An exposed β-strand poses a mixed chemical problem: its backbone needs hydrogen-bond partners in the right register, its aromatic and aliphatic side chains need cover, and the charges nearby must be accommodated. The site considered here, on prefoldin subunit beta from a Nitrososphaeria archaeon, is such a strand, part of a hairpin flanked by helices. All structures and binding effects described come from computation rather than measurement.

Target sequence: MSEEIPAWLRERLARFEEMQRSLQAVQIQKRQIDLENSEIERALDELKKTSPEDAIYKFSGQILIKVNKDELVKELEEKLELNKTRISILAKQEEKLKQSLTELQSKISSALSGQPGALRES

Starting binder, a 94-residue minibinder: SREELEKRALELFKKVFEKGLSPEEIASLLAKYLKEKYGDFSLEGVIIVMPPYDPTKLLEAIVKEFFEKAEKAGISDEEALKLVEEFVKKVLSQ

Computed backbone of the complex, before any changes:
Amino acid sequence: MSEEIPAWLRERLARFEEMQRSLQAVQIQKRQIDLENSEIERALDELKKTSPEDAIYKFSGQILIKVNKDELVKELEEKLELNKTRISILAKQEEKLKQSLTELQSKISSALSGQPGALRES
Amino acid sequence: SREELEKRALELFKKVFEKGLSPEEIASLLAKYLKEKYGDFSLEGVIIVMPPYDPTKLLEAIVKEFFEKAEKAGISDEEALKLVEEFVKKVLSQ
């Protein structure tokens, strides 16, 4: 029965779980951006190997279009720079969440070890 | 083999090309078909580099990029060829 877990403890555990889900979401977003950056860097490496006579095509908006090499390189480099900013923001969010989780875990542990039968509100 | 399945896909695209669609149009219709069929499988952002324009070479490049993206999406080469067969059948019936 839910009445065996004190309300203050239930609230702290629920917050801990919510923060864990938030941390996982941030980590997934960071991984997705890292994968995108790896693809962009590979594309830039291939573009550096092109000769001036090569035709370059890109799938954009579900159409295949012929594109200018210098404009494509600029576009990809701008995307890498934008993604660097996105990763930095996510890294700060990750750090804050990890710190908050550690602090909350410590408070829960202290409350439990300080009272035999710590599932009751004192 | 992957190479043999790519040759079969290229021959199917050539049938569509012979009906008057450009390689660019074929690729664009394929990209739309894949988005409708799979949602998660996409050619968005794929870049093709080739020597001066040759329709057959562009079709070959489209085929190679398609099979590479299918592999990354966890689709076997045989299933990828089946997708091409279904796509071409749809295009030629219109």

Initially, the binder's strand pairs with the target backbone at Ala55, Tyr57 and Phe59, while its second and third helices cover target Tyr57, Phe59 and Leu64. Every mutation is in the binder, and each candidate is compared with the parent, the best design up to that point.

The candidate carrying M50A is predicted to bind more tightly and becomes the parent. Met50, in the binder's strand, lies against target Tyr57 and shares a backbone hydrogen bond with target Ala55; alanine only grazes target Asp54. The pose shifts, with binder Ile47 now pairing with target Tyr57 and binder Val46 giving up its backbone bond to target Phe59. Removing the long side chain may let the strand settle differently.

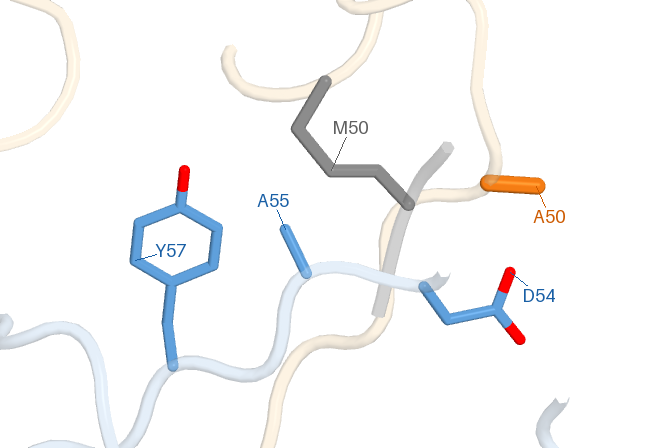
M50A beside target Asp54, Ala55 and Tyr57, with the old side chain in gray, the new one in orange and target residues in blue. Dashes in these pictures mark polar contacts in a single prediction; some don't hold up in repeat predictions, and the text doesn't count them.

V46I/L58P/I62V leaves predicted binding essentially unchanged, and the parent stays. Position 46 keeps its contact with target Leu72, and proline takes over leucine's contact with target Tyr57, although the shorter Val62 scarcely reaches target Leu64. These nonpolar exchanges appear tolerable as a set.

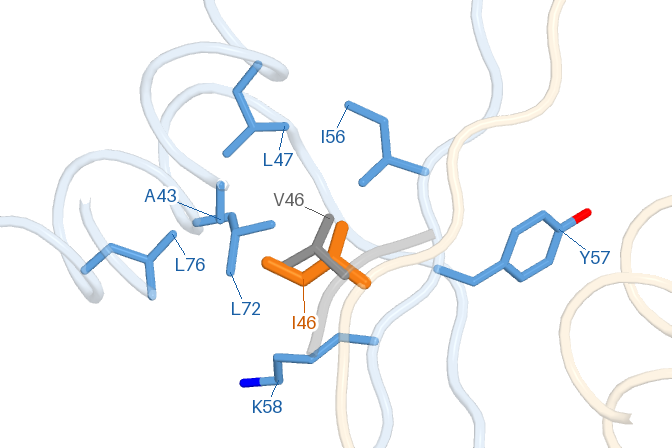
V46I among target residues including Ile56, Tyr57, Lys58 and Leu72.

L58Q alone gives a poorer predicted binder and is dropped. Leu58, in the binder's third helix, rests against target Tyr57, whereas the glutamine variant cannot be placed reliably on the target. A polar amide is probably a poor cover for the aromatic ring, but no contacts are available to confirm this.

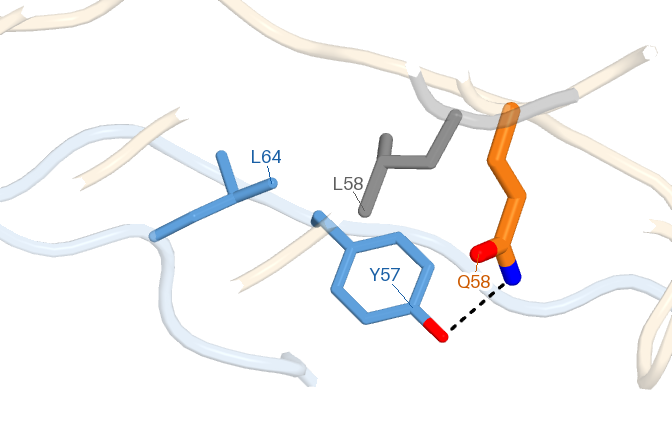
L58Q with target Tyr57 and Leu64.

With I48V/P52A, the binder is predicted to bind much more tightly, and both mutations are carried forward. The pose shifts again. Ile48 faces target Glu46, Leu47, Thr50 and Asp54, but Val48 pairs with the backbone of target Tyr57 and touches target Phe59. Ala52, which has the amide hydrogen that proline lacks, forms a backbone bond with target Glu53, and binder Val46 pairs with target Phe59 once more. Better strand pairing is a plausible cause, though neither mutation is tested alone.

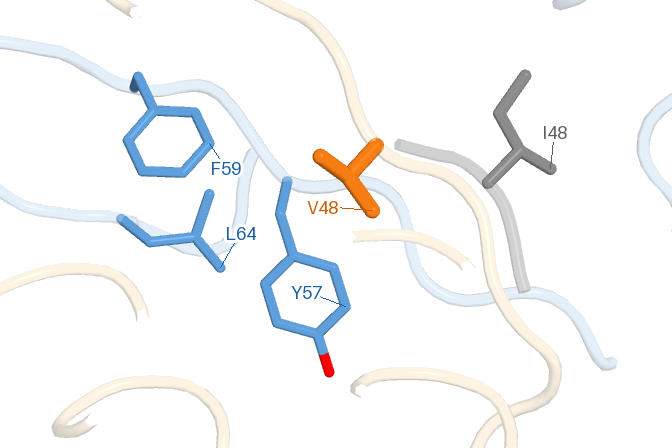
I48V with target Tyr57, Phe59 and Leu64, the old binder superimposed on the new pose.

A31W/P51N/L58F underperforms badly in silico and is discarded. Trp31, in the second helix, retains alanine's contacts with target Phe59 and Gln62 and adds Gly61. Phe58 reaches target Leu64 as well as Tyr57, but binder Ile62 loses Leu64; position 51 remains marginal. The larger rings may crowd the interface despite touching more of the target.

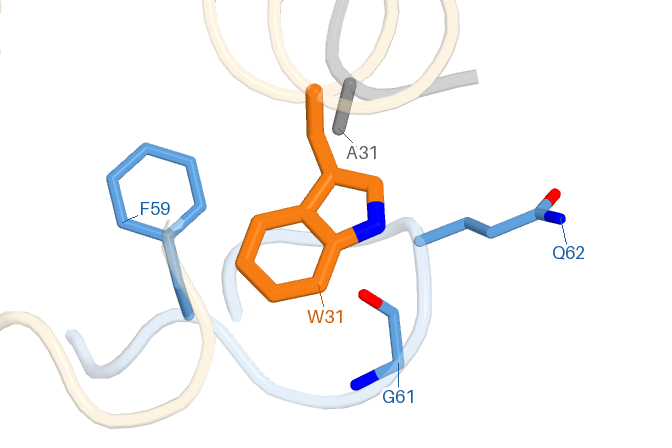
A31W beside target Phe59, Gly61 and Gln62.

The combination K35D/E68R/K89E is predicted to improve binding and becomes the parent. Asp35 adds a hydrogen bond to target Gln62, which lysine merely touches. Arg68 forms a salt bridge with target Glu39 where glutamate has no stable partner, although it also approaches the like-charged target Arg42. That arginine now pairs with binder Glu65. Position 89 stays off the interface. Better polar complementarity may explain the gain, but the individual contributions are unresolved.

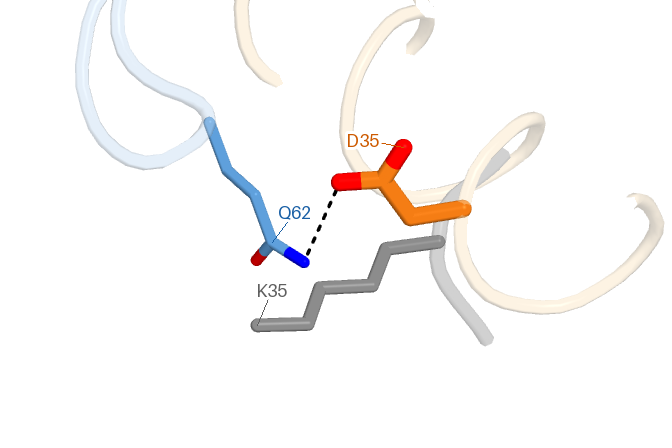
K35D beside target Gln62.

For A31K/A50G/R68E, predicted binding is much weaker, so the parent is retained. Reversing the charge at 68 removes its salt bridge with target Glu39. Lys31 gains a hydrogen bond to the backbone of target Gly61 but puts a long, charged side chain beside target Phe59. Gly50 keeps the bond to target Ala55, yet may loosen the strand. Any of these could contribute.

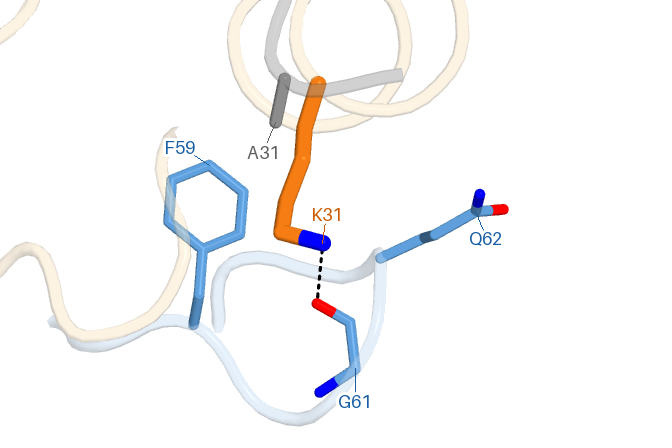
A31K beside target Phe59, Gly61 and Gln62.

The E44D candidate performs about as well as the parent in silico and is not adopted. Both acids, in the loop before the binder's strand, hydrogen-bond to the backbone of target Gly61, while the side-chain contact moves from target Ser60 to Gly61. Length seems to matter little here.

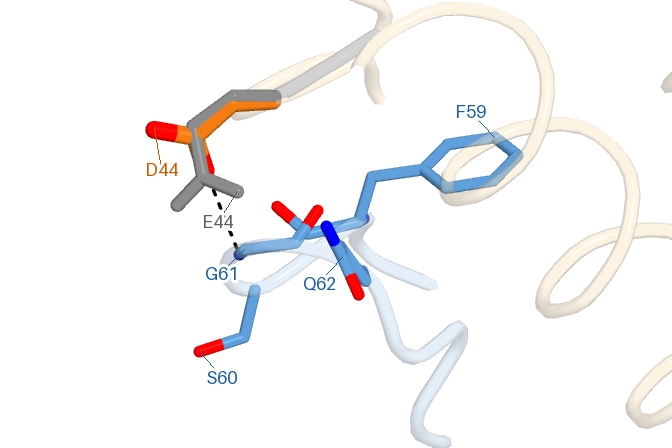
E44D near target Phe59, Ser60, Gly61 and Gln62.

A50Y is predicted to impair binding severely and is rejected. Tyrosine preserves the backbone bond to target Ala55 and adds contact with Ala55 and Tyr57, including a hydrogen bond to the latter. Elsewhere, however, binder Val48 loses target Phe59 and binder Ile62 loses target Leu64. Together with M50A, this suggests that bulk at 50 disturbs the wider fit.

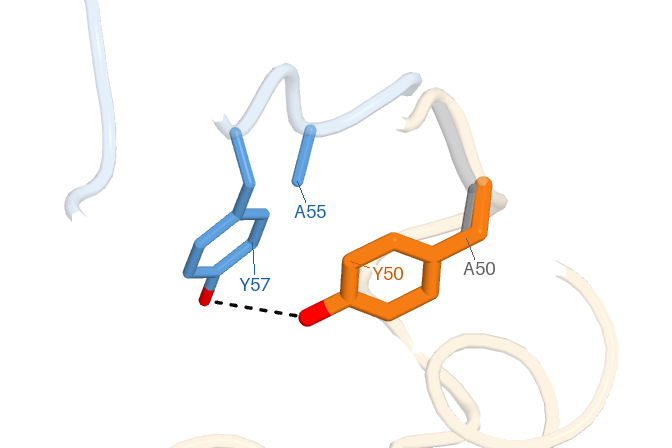
A50Y beside target Ala55 and Tyr57.

L43W/V48L/E65V yields a poorer predicted binder and is set aside. Trp43 touches target Phe59 as leucine does. Leu48 keeps its backbone pairing but exchanges target Phe59 for Leu64, and Val65 cannot make glutamate's salt bridge with target Arg42. The altered packing and the missing charge are both possible causes.

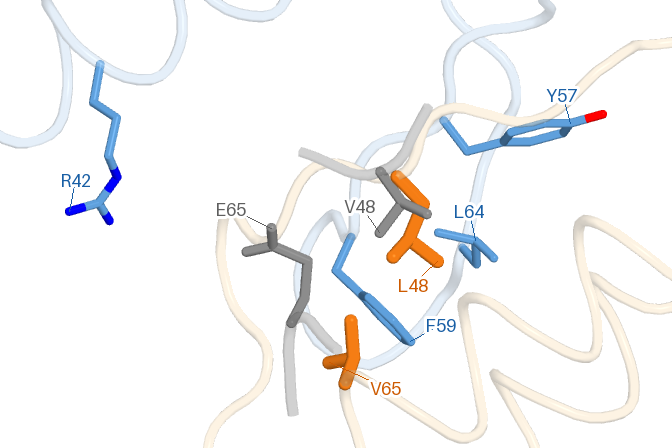
V48L and E65V with target Arg42, Tyr57, Phe59 and Leu64.

The candidate with E44I/A50V/K72N is predicted to bind far more weakly and is not kept. Ile44 touches target Gly61 without glutamate's hydrogen bond, and Asn72 replaces a salt bridge to target Glu39 with a hydrogen bond. Val50 reaches target Tyr57 while binder Val48 loses target Phe59, echoing A50Y, although the polar losses could matter as much.

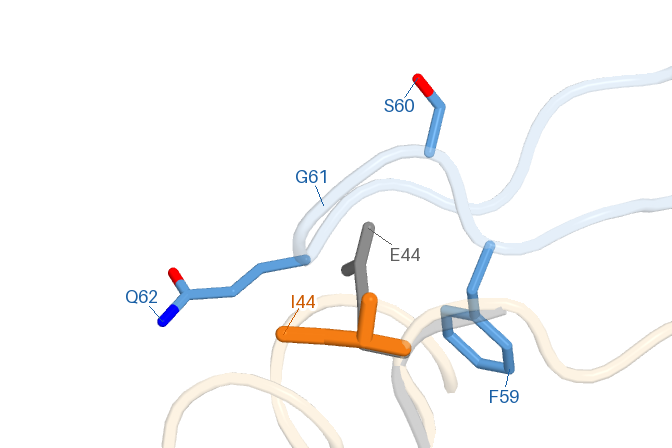
E44I near target Phe59, Ser60, Gly61 and Gln62.

S28W/L43N/V49L also underperforms by a wide margin in silico, leaving the parent in place. In the parent, Ser28 touches target Ile63 and hydrogen-bonds to the backbone of target Leu64, Leu43 covers target Phe59, and Val49 meets target Thr50 and Asp54. No dependable binding mode emerges for the variant, so bulk at 28 or polarity at 43 can only be suspected.

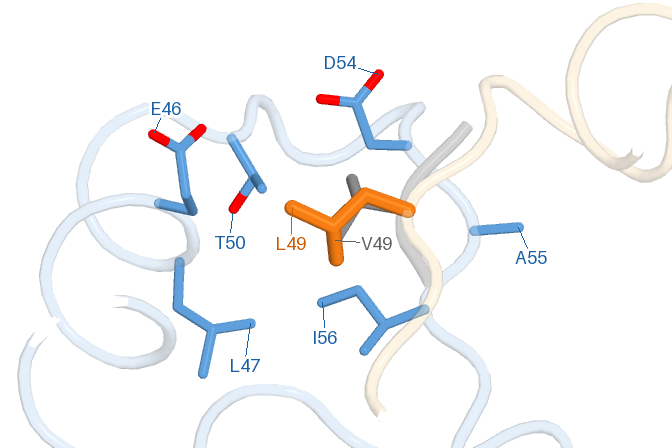
V49L among target residues including Thr50, Asp54, Ala55 and Ile56.

Combining L58Q/E65M is predicted to impair binding greatly, and neither mutation is retained. Gln58 hardly reaches target Tyr57, and Met65 contacts target Phe59 in place of the salt bridge to target Arg42. The result agrees with the earlier L58Q candidate in suggesting that glutamine suits this position poorly.

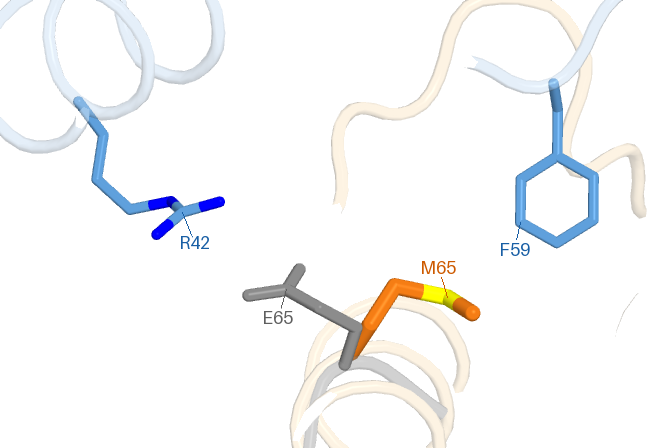
E65M with target Arg42 and Phe59.

G45D/A50G/P51D is a poorer predicted binder than the parent, which stands. Asp45 gains a salt bridge with target Lys58 and keeps its backbone bond to target Phe59. Gly50 still pairs with target Ala55, but Asp51 makes no lasting contact and binder Ala52 loses its bond to target Glu53. Fraying at this end of the strand may outweigh the new charge pair.

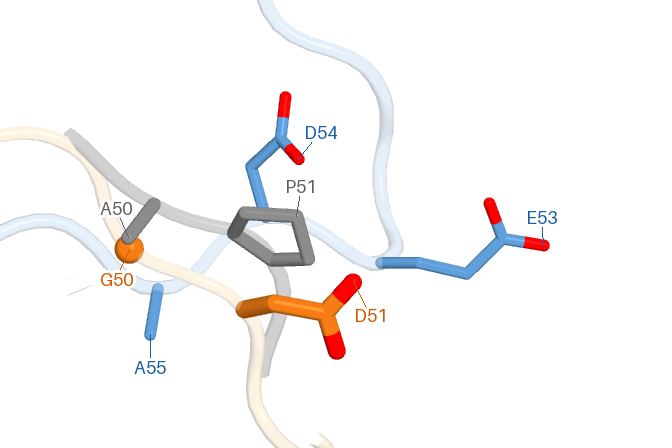
A50G and P51D beside target Glu53, Asp54 and Ala55.

A27G/D35Q has little effect on predicted binding and does not displace the parent. Gly27 largely relinquishes alanine's contacts with target Phe59 and Leu64, while Gln35 retains the hydrogen bond to target Gln62. A negative charge at 35 therefore seems dispensable, unless the mutations offset each other.

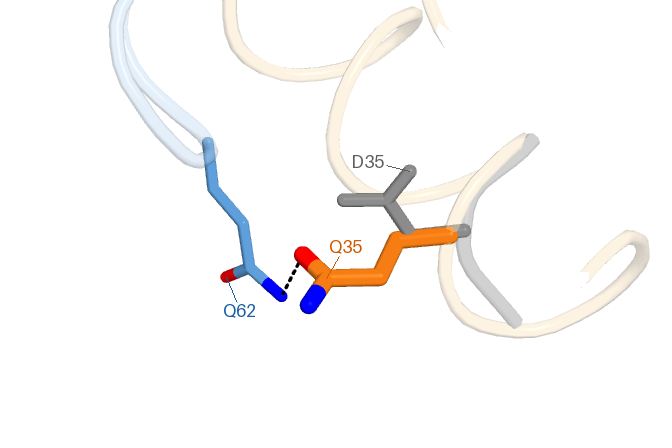
D35Q beside target Gln62.

With V48Y, the binder is predicted to bind more weakly, and valine is kept. Tyrosine maintains the backbone pairing and spreads across target Tyr57, Phe59 and Leu64. However, binder Ala27, Asp35 and Glu44 lose contacts with target Phe59, Gln62 and Ser60, respectively, suggesting that the ring wedges neighboring parts of the interface apart.

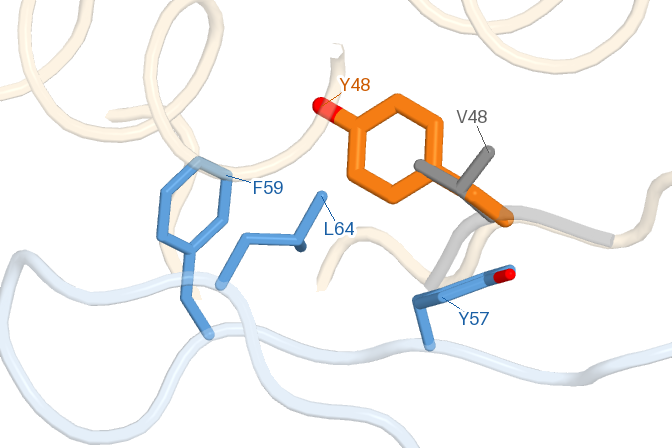
V48Y among target Tyr57, Phe59 and Leu64.

The best design overall carries K35D/I48V/M50A/P52A/E68R/K89E. It is predicted to bind much more tightly than the starting binder, through a confidently modelled interface.

Final sequence: SREELEKRALELFKKVFEKGLSPEEIASLLAKYLDEKYGDFSLEGVIVVAPAYDPTKLLEAIVKEFFRKAEKAGISDEEALKLVEEFVEKVLSQ

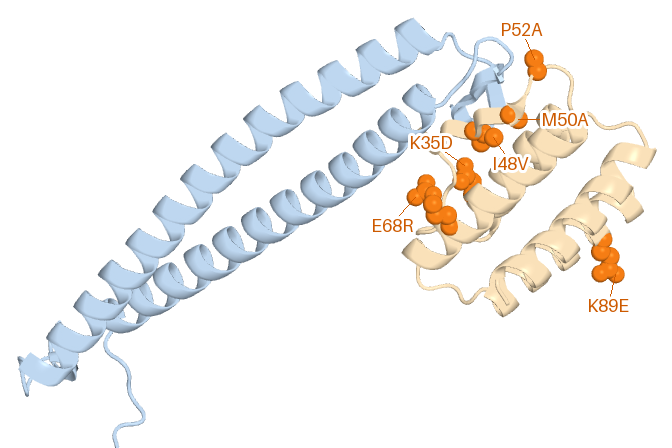
The final complex, with the target in pale blue, the binder in pale orange and side chains that differ from the start as orange spheres.

For this target, the predictions favor backbone pairing from binder positions 45, 46, 48, 50 and 52 to target Phe59, Tyr57, Ala55 and Glu53, with compact side chains: valine at 48 and alanine at 50 and 52. Around the strand, binder Ala31, Leu43, Leu58 and Ile62 supply modest nonpolar cover for target Phe59, Tyr57 and Leu64, and Ser28 bonds to the backbone of target Leu64.

At the margins, the favored designs have hydrogen-bonding side chains at binder positions 35 and 44 for target Gln62 and Gly61, glutamate at 65 for target Arg42, and basic residues at 68 and 72 for target Glu39, although most evidence for these comes from combined mutations. The clearest things to avoid are bulky side chains at 48 or 50 and glutamine at 58. Enlarging 28 or 31, placing glycine at 50 and removing the salt bridges are also suspect. Extra local contact is a poor guide to predicted binding when it comes at the expense of the surrounding fit.